Our target was a putative pterin-4-alpha-carbinolamine dehydratase from Rhodobacterales: MSDILSDEARHLLLEPLLKNGWALAEGRDALVKTYKFDSFVDAFGWMTRVAMWAEKWDHHPAWRNVYKTVEVELWSHDLGGLCAQDAKLARKMDSLICQSC

We started from this nanobody, numbered sequentially along its chain: QVQLQESGGGLVQAGGSLRLSCAASGSTSSILVMGWYRQAPGKEREFVAGILRGGGTRYADSVKGRFTISRDNAKNTVYLQMNSLKPEDTAVYYCAVSNSPFAFYFGILDEDYYYWGQGTQVTVSS

A model of the two together, with the target as the first chain:
């Protein structure tokens, strides 16, 4: 879990994420995505739900929130790049969109 | 729908070997990950071994070097060769399959769906 993604793992884990709005950062081994919400409260509520999983998994995003927008960057600082945990958190972030609906 | 039929469990003395089999039938074309989990009385179900359609394997640390997972994609069947068995290996062994690669790397996650067998008992006597 704590290794830089192999080529096989990149194909298997990242391809679905790239199809769902994630992108590879330019010049860095990181995943990026911008989420836009209908309100600030929706954005913050989503961030709170993500934070619970991030704490449970001890794997935390680099992110910023301005009003209705949340910009996310995922990578593993200790490894200097992407690991499987980054992909797992990215997928969880997508799955929590509109979960309270 | 996918149906799983496990076989090969039983009673064996410590140091012995067993081979488990699990055949998948039904809507099997999307099965990417096949694997084995086990649950001892009073304990949570734990990952044992997994195998990707392409042949990549992963093992729990407690069985690494003793257990070997393999699959026959034409028969949609996964096998678990269990050597050097210990009393601690006593459990109900469950076959599981999934179309999600995350299941291979992380085992059971909320986003993933699994089909489960009914389980087969493995008992290792000292």
């Amino acid at each position: 879990m704590s290794d830089i993604l192999s080529d096989e793992a990149r194909h298997l884990l990242l391809e679905p994420l790239l199809k769902n709005g994630w992108a590879l950062a330019e010049g860095r081994d990181a995943l990026v995505k911008t989420y836009k919400f209908d309100s600030f409260v929706d954005a913050f509520g989503w961030m709170t739900r993500v934070a619970m999983w991030a704490e449970k998994w001890d794997h935390h995003p680099a992110w910023r929130n301005v009003y209705k927008t949340v910009e996310v960057e995922l990578w593993s600082h200790d490894l200097g790049g992407l690991c499987a945990q980054d992909a797992k958190l990215a997928r969880k972030m997508d799955s929590l969109i509109c979960q309270s609906c | 729908q996918v149906q799983l039929q496990e076989s090969g469990g039983g009673l064996v003395q410590a140091g012995g070997s067993l081979r488990l089999s699990c055949a998948a039938s039904g809507s099997t074309s999307s099965i990417l990950v096949m694997g084995w989990y086990r649950q001892a009385p009073g304990k949570e179900r734990e990952f044992v071994a997994g195998i990707l359609r392409g042949g990549g394997t992963r093992y729990a640390d407690s069985v690494k070097g003793r257990f070997t997972i393999s699959r026959d994609n034409a028969k949609n069947t996964v096998y678990l060769q269990m050597n050097s068995l210990k009393p601690e290996d006593t459990a109900v062994y469950y076959c599981a399959v999934s179309n999600s690669p995350f299941a291979f790397y992380f085992g059971i996650l909320d986003e993933d769906y699994y089909y489960w067998g009914q389980g087969t008992q493995v008992t290792v006597s000292s």

The site was mostly helical, with the target's E8, A9, L12 and L13 on one stretch and A84, Q85, A87, K88 and R91 on another. The binder's L52, in CDR2, rested on L12. In CDR3, P101, F102, Y105 and F106 covered the nonpolar surface, while E111 and D112 formed salt bridges with basic target residues.

Every structure and outcome here was computed, and no affinity was measured. Each trial was built on the current lead and compared with it, and edits always refer to the binder.

Trial 1, L52I+F106L+D110T+D112A, gave a large predicted loss. The variant could not be placed reliably, so we had only the old contacts to go on. F106 had lain against the target's A84, Q85 and K88, and D112 had paired with R91. Losing both a ring and a charge plausibly hurt, though no single edit could be blamed.

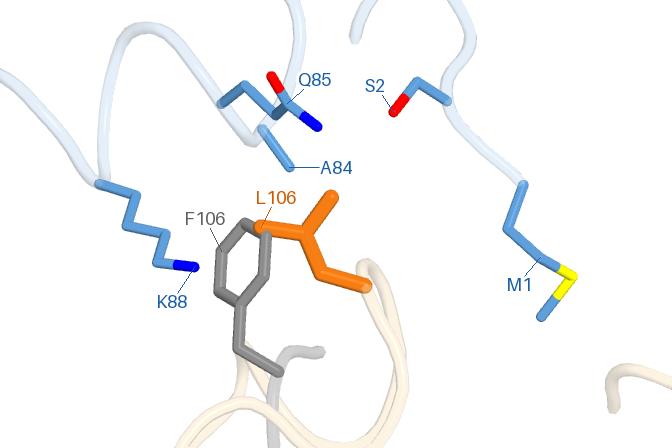
F106L is shown near the target's A84, Q85 and K88, with the old side chain gray, the new one orange and target residues blue. Each close-up shows one of several predicted models, with close polar atoms joined by dashes; the description keeps to bonds found in a majority of the models.

In trial 2, L52F+Y105S+L109P+D112E ranked far lower, again without a trustworthy pose. Y105 had covered the target's A9 and L13, which serine is probably too small to do. Proline also replaced a leucine that had leaned on K88, and may have strained the loop.

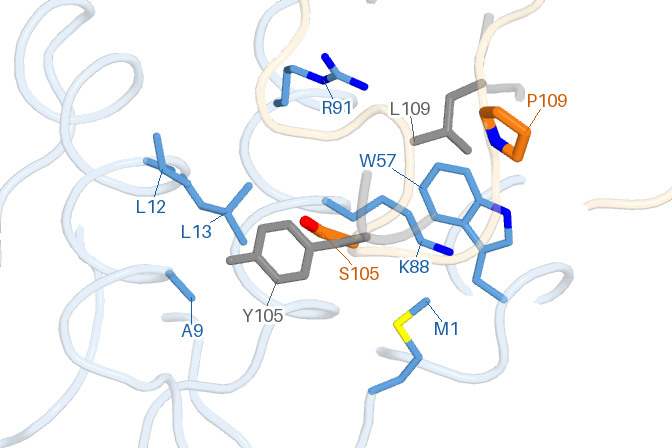
Y105S and L109P are laid onto the earlier pose, near the target's A9, L13 and K88.

Trial 3, F102E+L109D+D110E+D112E, was predicted to be severely damaging, and its binding geometry was uncertain. F102 had spanned both helical stretches, touching the target's L13, A87, K88 and R91. Burying a carboxylate there would likely be costly, although the other edits could have contributed.

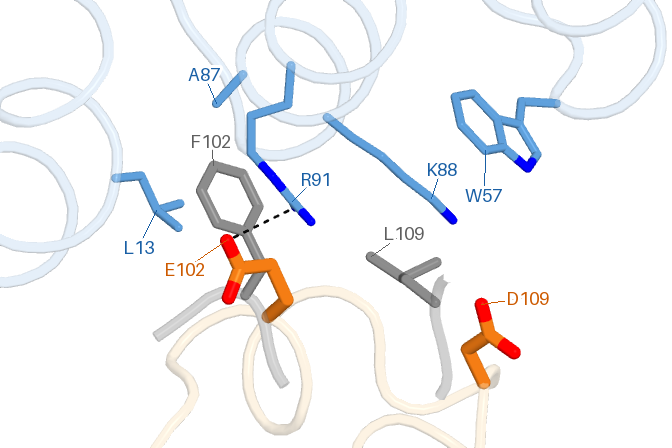
F102E and L109D are shown with the target's L13, A87, K88 and R91.

With G56T+E111D, in trial 4, predicted affinity rose. G56 in CDR2 had made no lasting contact, whereas threonine hydrogen-bonded to the target's E8 through both backbone and side chain. The shorter D111 kept the salt bridge to K92 but let go of R91. The bonds to E8 seemed the likelier benefit, though the edits were not separated. This became the current lead.

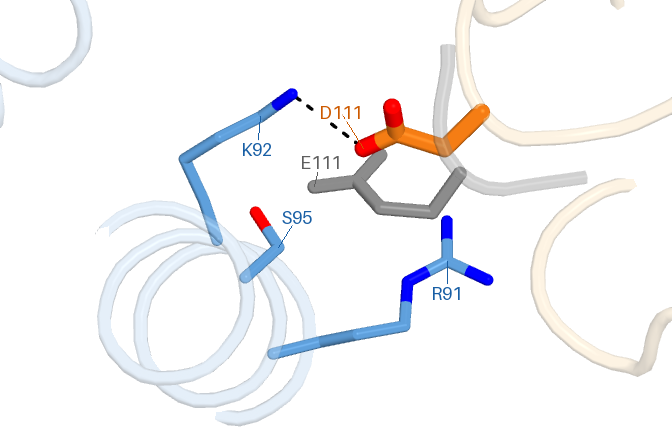
E111D is shown beside the target's R91, K92 and S95.

Trial 5 made the single edit G54S, for a predicted gain. Glycine had bonded to the target's E8 through its backbone, and serine now did so through its side chain. A small hydroxyl donor suits a carboxylate, and serine may also have steadied this glycine-rich loop. We carried S54 forward.

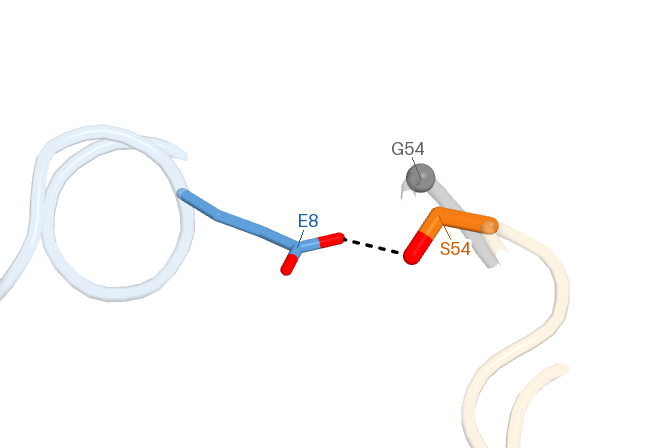
G54S is shown next to the target's E8.

Trial 6, G107P+I108D+L109D+D112E, ranked higher. L109 had merely rested against the target's K88, but aspartate formed a salt bridge with it. E112 preserved the pairing with R91, and the binder's L32, in CDR1, came into contact with L12. Positions 107 and 108 stayed off the target, so any effect of theirs was presumably indirect. All four edits entered the current lead.

L109D and D112E had also been in trial 3, so their presence here strengthened the suspicion against F102E.

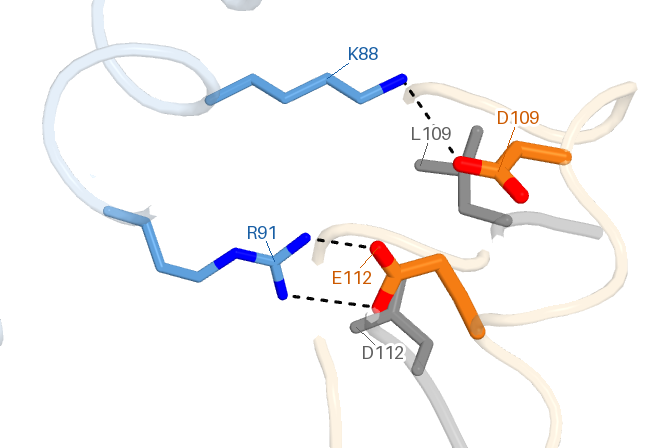
L109D and D112E are shown with the target's K88 and R91, the old binder laid onto the new pose.

In trial 7, S54G+S100W+F102L+Y105N was predicted to be strongly deleterious, and no dependable complex emerged. The edits removed the hydroxyl that had bonded to the target's E8 and both rings that had lain on L13. They also put a bulky tryptophan where serine had only grazed R91. Any of these could have mattered.

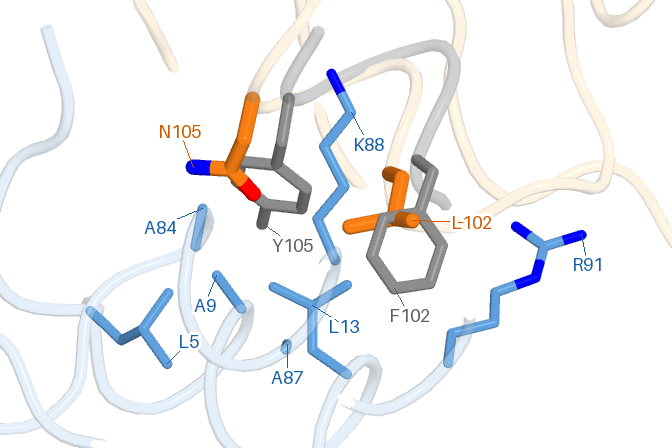
F102L and Y105N are shown among the target's A9, L13, A87, K88 and R91.

Predicted affinity fell sharply in trial 8, with L52F+S54G+S100R+F106L. Lacking a credible pose, we could only infer why. L52 had fitted against the target's E8 and L12, where a ring might crowd it, and arginine at 100 could have been repelled by R91. The S54 hydroxyl and the F106 ring were gone as well.

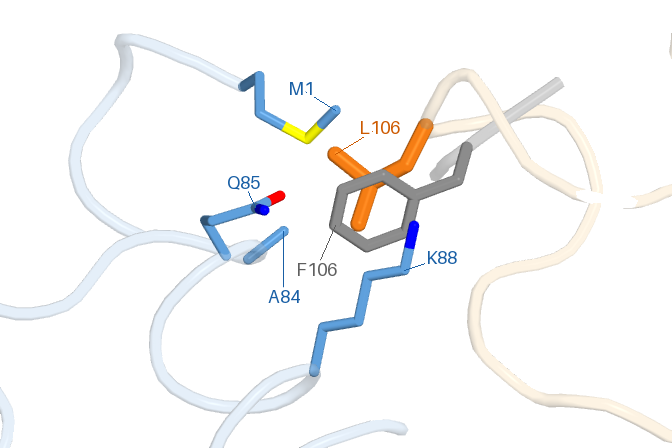
F106L is laid onto the earlier pose, beside the target's A84, Q85 and K88.

Trial 9 tested L52W alone, and it ranked far lower. Tryptophan itself touched the target's E8, A9 and L12 and hydrogen-bonded to E8. Elsewhere, the binder's R53 and R58 gained salt bridges to E8 and D3. But S54 and T56 both lost their bonds to E8, which suggested that the large ring had displaced an arrangement worth more than the new contacts.

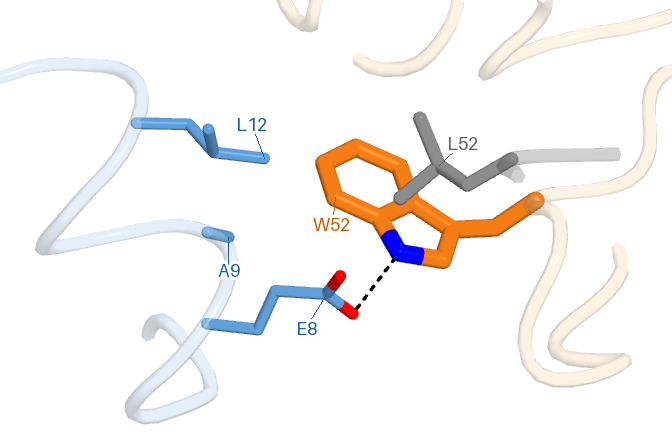
L52W is shown against the target's E8, A9 and L12.

L52M+S54D, in trial 10, produced a large predicted loss. The binder shifted, leaving methionine only brushing the target's S6 and A9, while D54 bonded to S6 instead of E8. Although the binder's R53 picked up E8, T56 lost it, and Y105 slid off L13. Repulsion between D54 and E8 may have driven the move, as may the loss of leucine's branched shape.

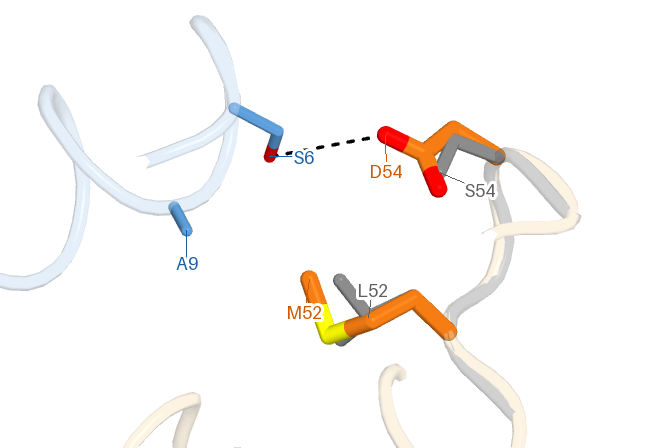
L52M and S54D are shown near the target's S6 and A9, the old binder laid onto the new pose.

Trial 11, S54D+Y105W, was predicted to be very damaging. Here aspartate sat close to the target's E8, putting like charges together where there had been a hydrogen bond. T56 and L52 lost touch with E8, and L32 with L12. Tryptophan kept tyrosine's contacts with A9 and L13 and added A84, so the charge looked the likelier problem, without clearing the larger ring.

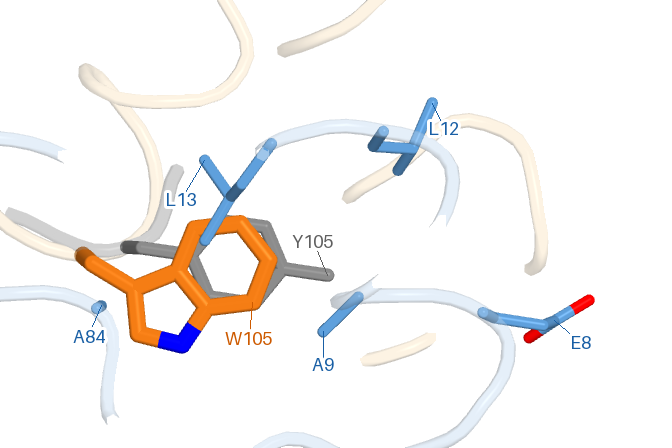
Y105W is shown with the target's A9, L13 and A84.

In trial 12, I31L+V33G+P107G+E112G ranked much lower. Of these positions, only 112 had steadily touched the target, and glycine erased its salt bridge to R91. The binder's D109 switched from K88 to R91, and L52 came off L12. The new glycines may also have loosened the loops, so the missing charge was only one candidate.

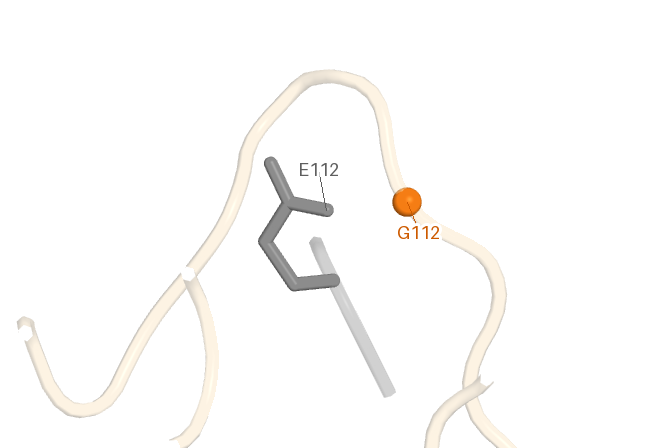
E112G is shown with the old binder laid onto the new pose and no target residue close enough to draw.

Trial 13, D111E, was predicted to be neutral. By now position 111 had no persistent target contact with either acid, which fitted the earlier inference that T56 had supplied the gain in trial 4. The current lead kept D111.

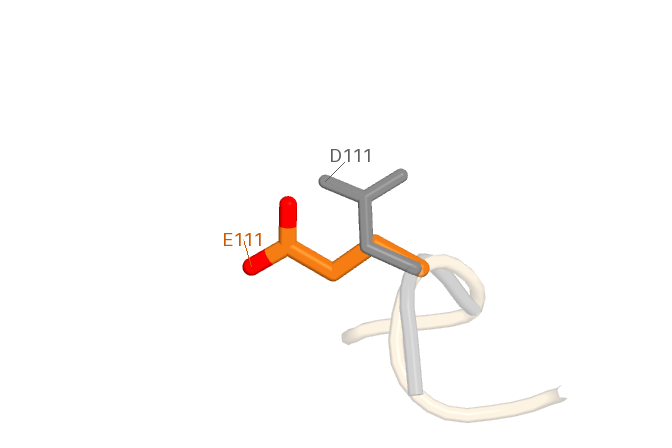
D111E is shown, with no target residue near enough to draw.

D110E, in trial 14, left predicted affinity about unchanged. Neither side chain engaged the target, and the charge was conserved. We kept D110, and this result left F102E as the main suspect in trial 3.

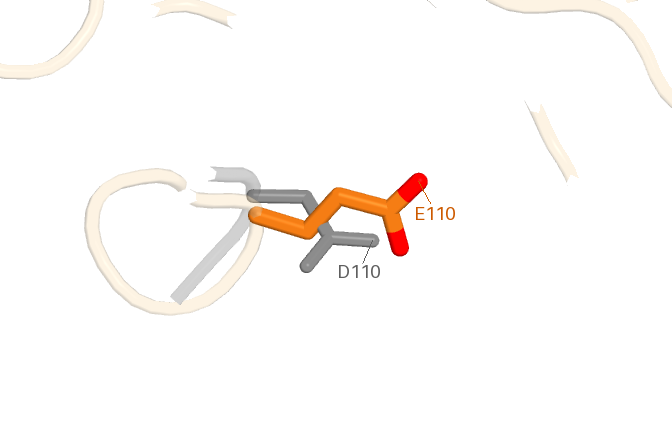
D110E is shown, with no target residue within drawing range.

Trial 15, Y113F, was predicted to be tolerated, ranking about level. This CDR3 position made no stable target contact with either ring, so the hydroxyl appeared dispensable. Y113 stayed.

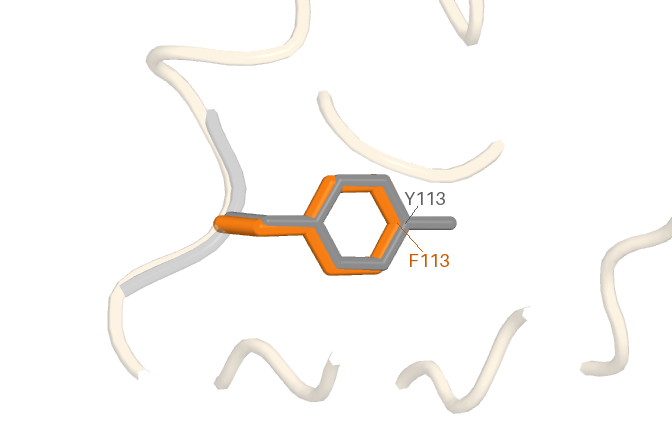
Y113F is shown without target residues, as none lies close by.

Trial 16, I31L+L52Y+E112G+Y114F, brought a steep predicted loss and no reliable pose. Positions 31 and 114 had been off the interface. The more plausible causes were another ring at 52, beside the target's E8 and L12, and removal of the acid paired with R91.

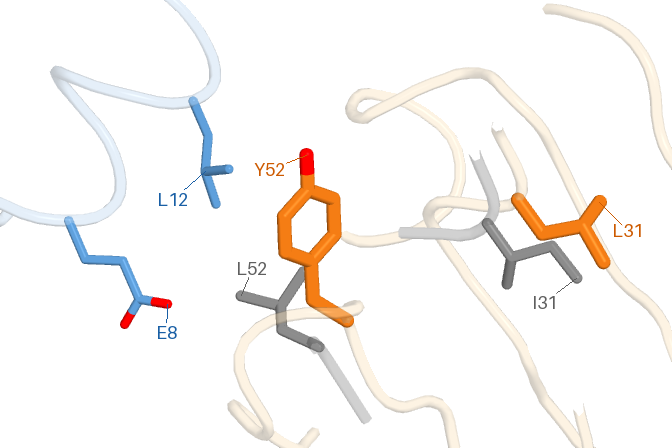
L52Y and I31L are shown with the target's E8 and L12.

For trial 17, S54A+S100G+F102Y+F106N, predicted affinity fell a long way. Alanine gave up the bond to the target's E8, glycine lost a light touch on R91, and asparagine reached A84 and K88 but not Q85. The binder's L32 and L52 both left L12. Y102 kept phenylalanine's contacts and added a hydrogen bond to the backbone of A87, so that edit was not necessarily harmful, but the new contacts evidently did not offset the losses.

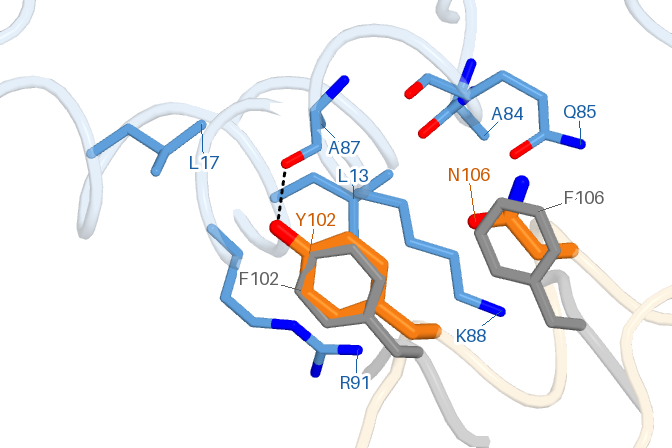
F102Y and F106N are shown among the target's L13, A84, Q85, A87, K88 and R91.

In trial 18, S54I ranked lower. Isoleucine still touched the target's E8, but its side chain could not donate a hydrogen bond. Together with G54S, this suggested that a polar partner for the carboxylate mattered more than filling the space.

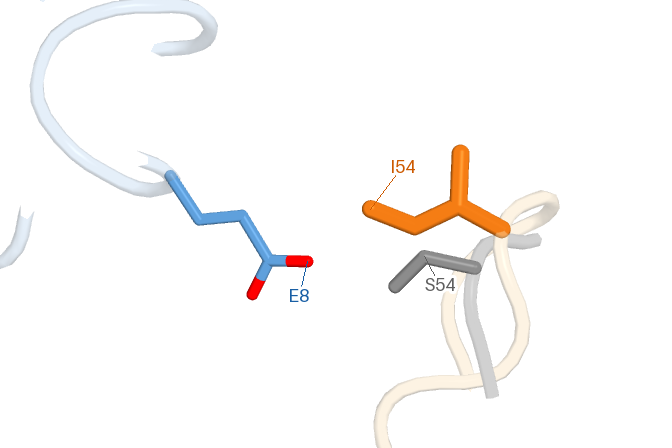
S54I is shown beside the target's E8.

The best design overall was therefore the one from trial 6, which ranked far above the start and had a confidently predicted interface. It carried G54S+G56T+G107P+I108D+L109D+E111D+D112E, giving this sequence: QVQLQESGGGLVQAGGSLRLSCAASGSTSSILVMGWYRQAPGKEREFVAGILRSGTTRYADSVKGRFTISRDNAKNTVYLQMNSLKPEDTAVYYCAVSNSPFAFYFPDDDDEYYYWGQGTQVTVSS

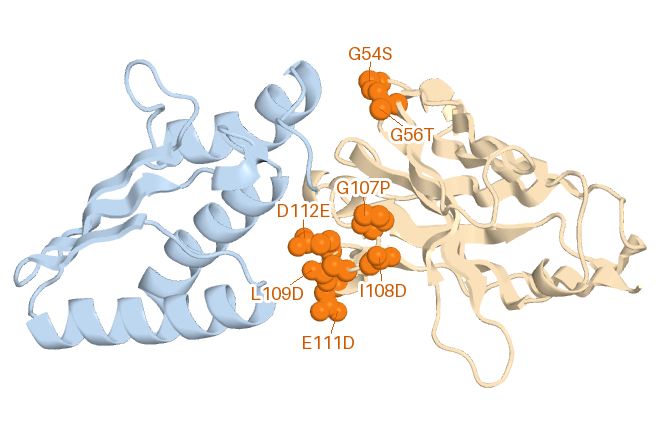
The whole final complex is shown with the target pale blue, the binder pale orange and side chains that differ from the start as orange spheres.

So what did this target want? The predictions favored a nonpolar center with matched polar partners on either side. In the center, the binder's L32, L52 and P101 met the target's L12, and the rings of F102, Y105 and F106 covered the surface from A9 and L13 across to A84, A87 and K88. Every variant that gave up one of those rings ranked far lower, though always with other edits present.

On one side, the predictions favored small hydroxyl side chains at binder positions 54 and 56, facing the target's E8. On the other, they favored acids at 109 and 112, facing K88 and R91, although those arrived within a group of edits. Conservative swaps at 110, 111 and 113 made little difference.

The predictions argued against a bulky ring at 52, an acidic or nonpolar side chain at 54, a charge at 102 and removal of the acid at 112. Only the single edits at 52 and 54 isolated those penalties, and L52W showed that a side chain could gain contacts of its own while its neighbors lost theirs.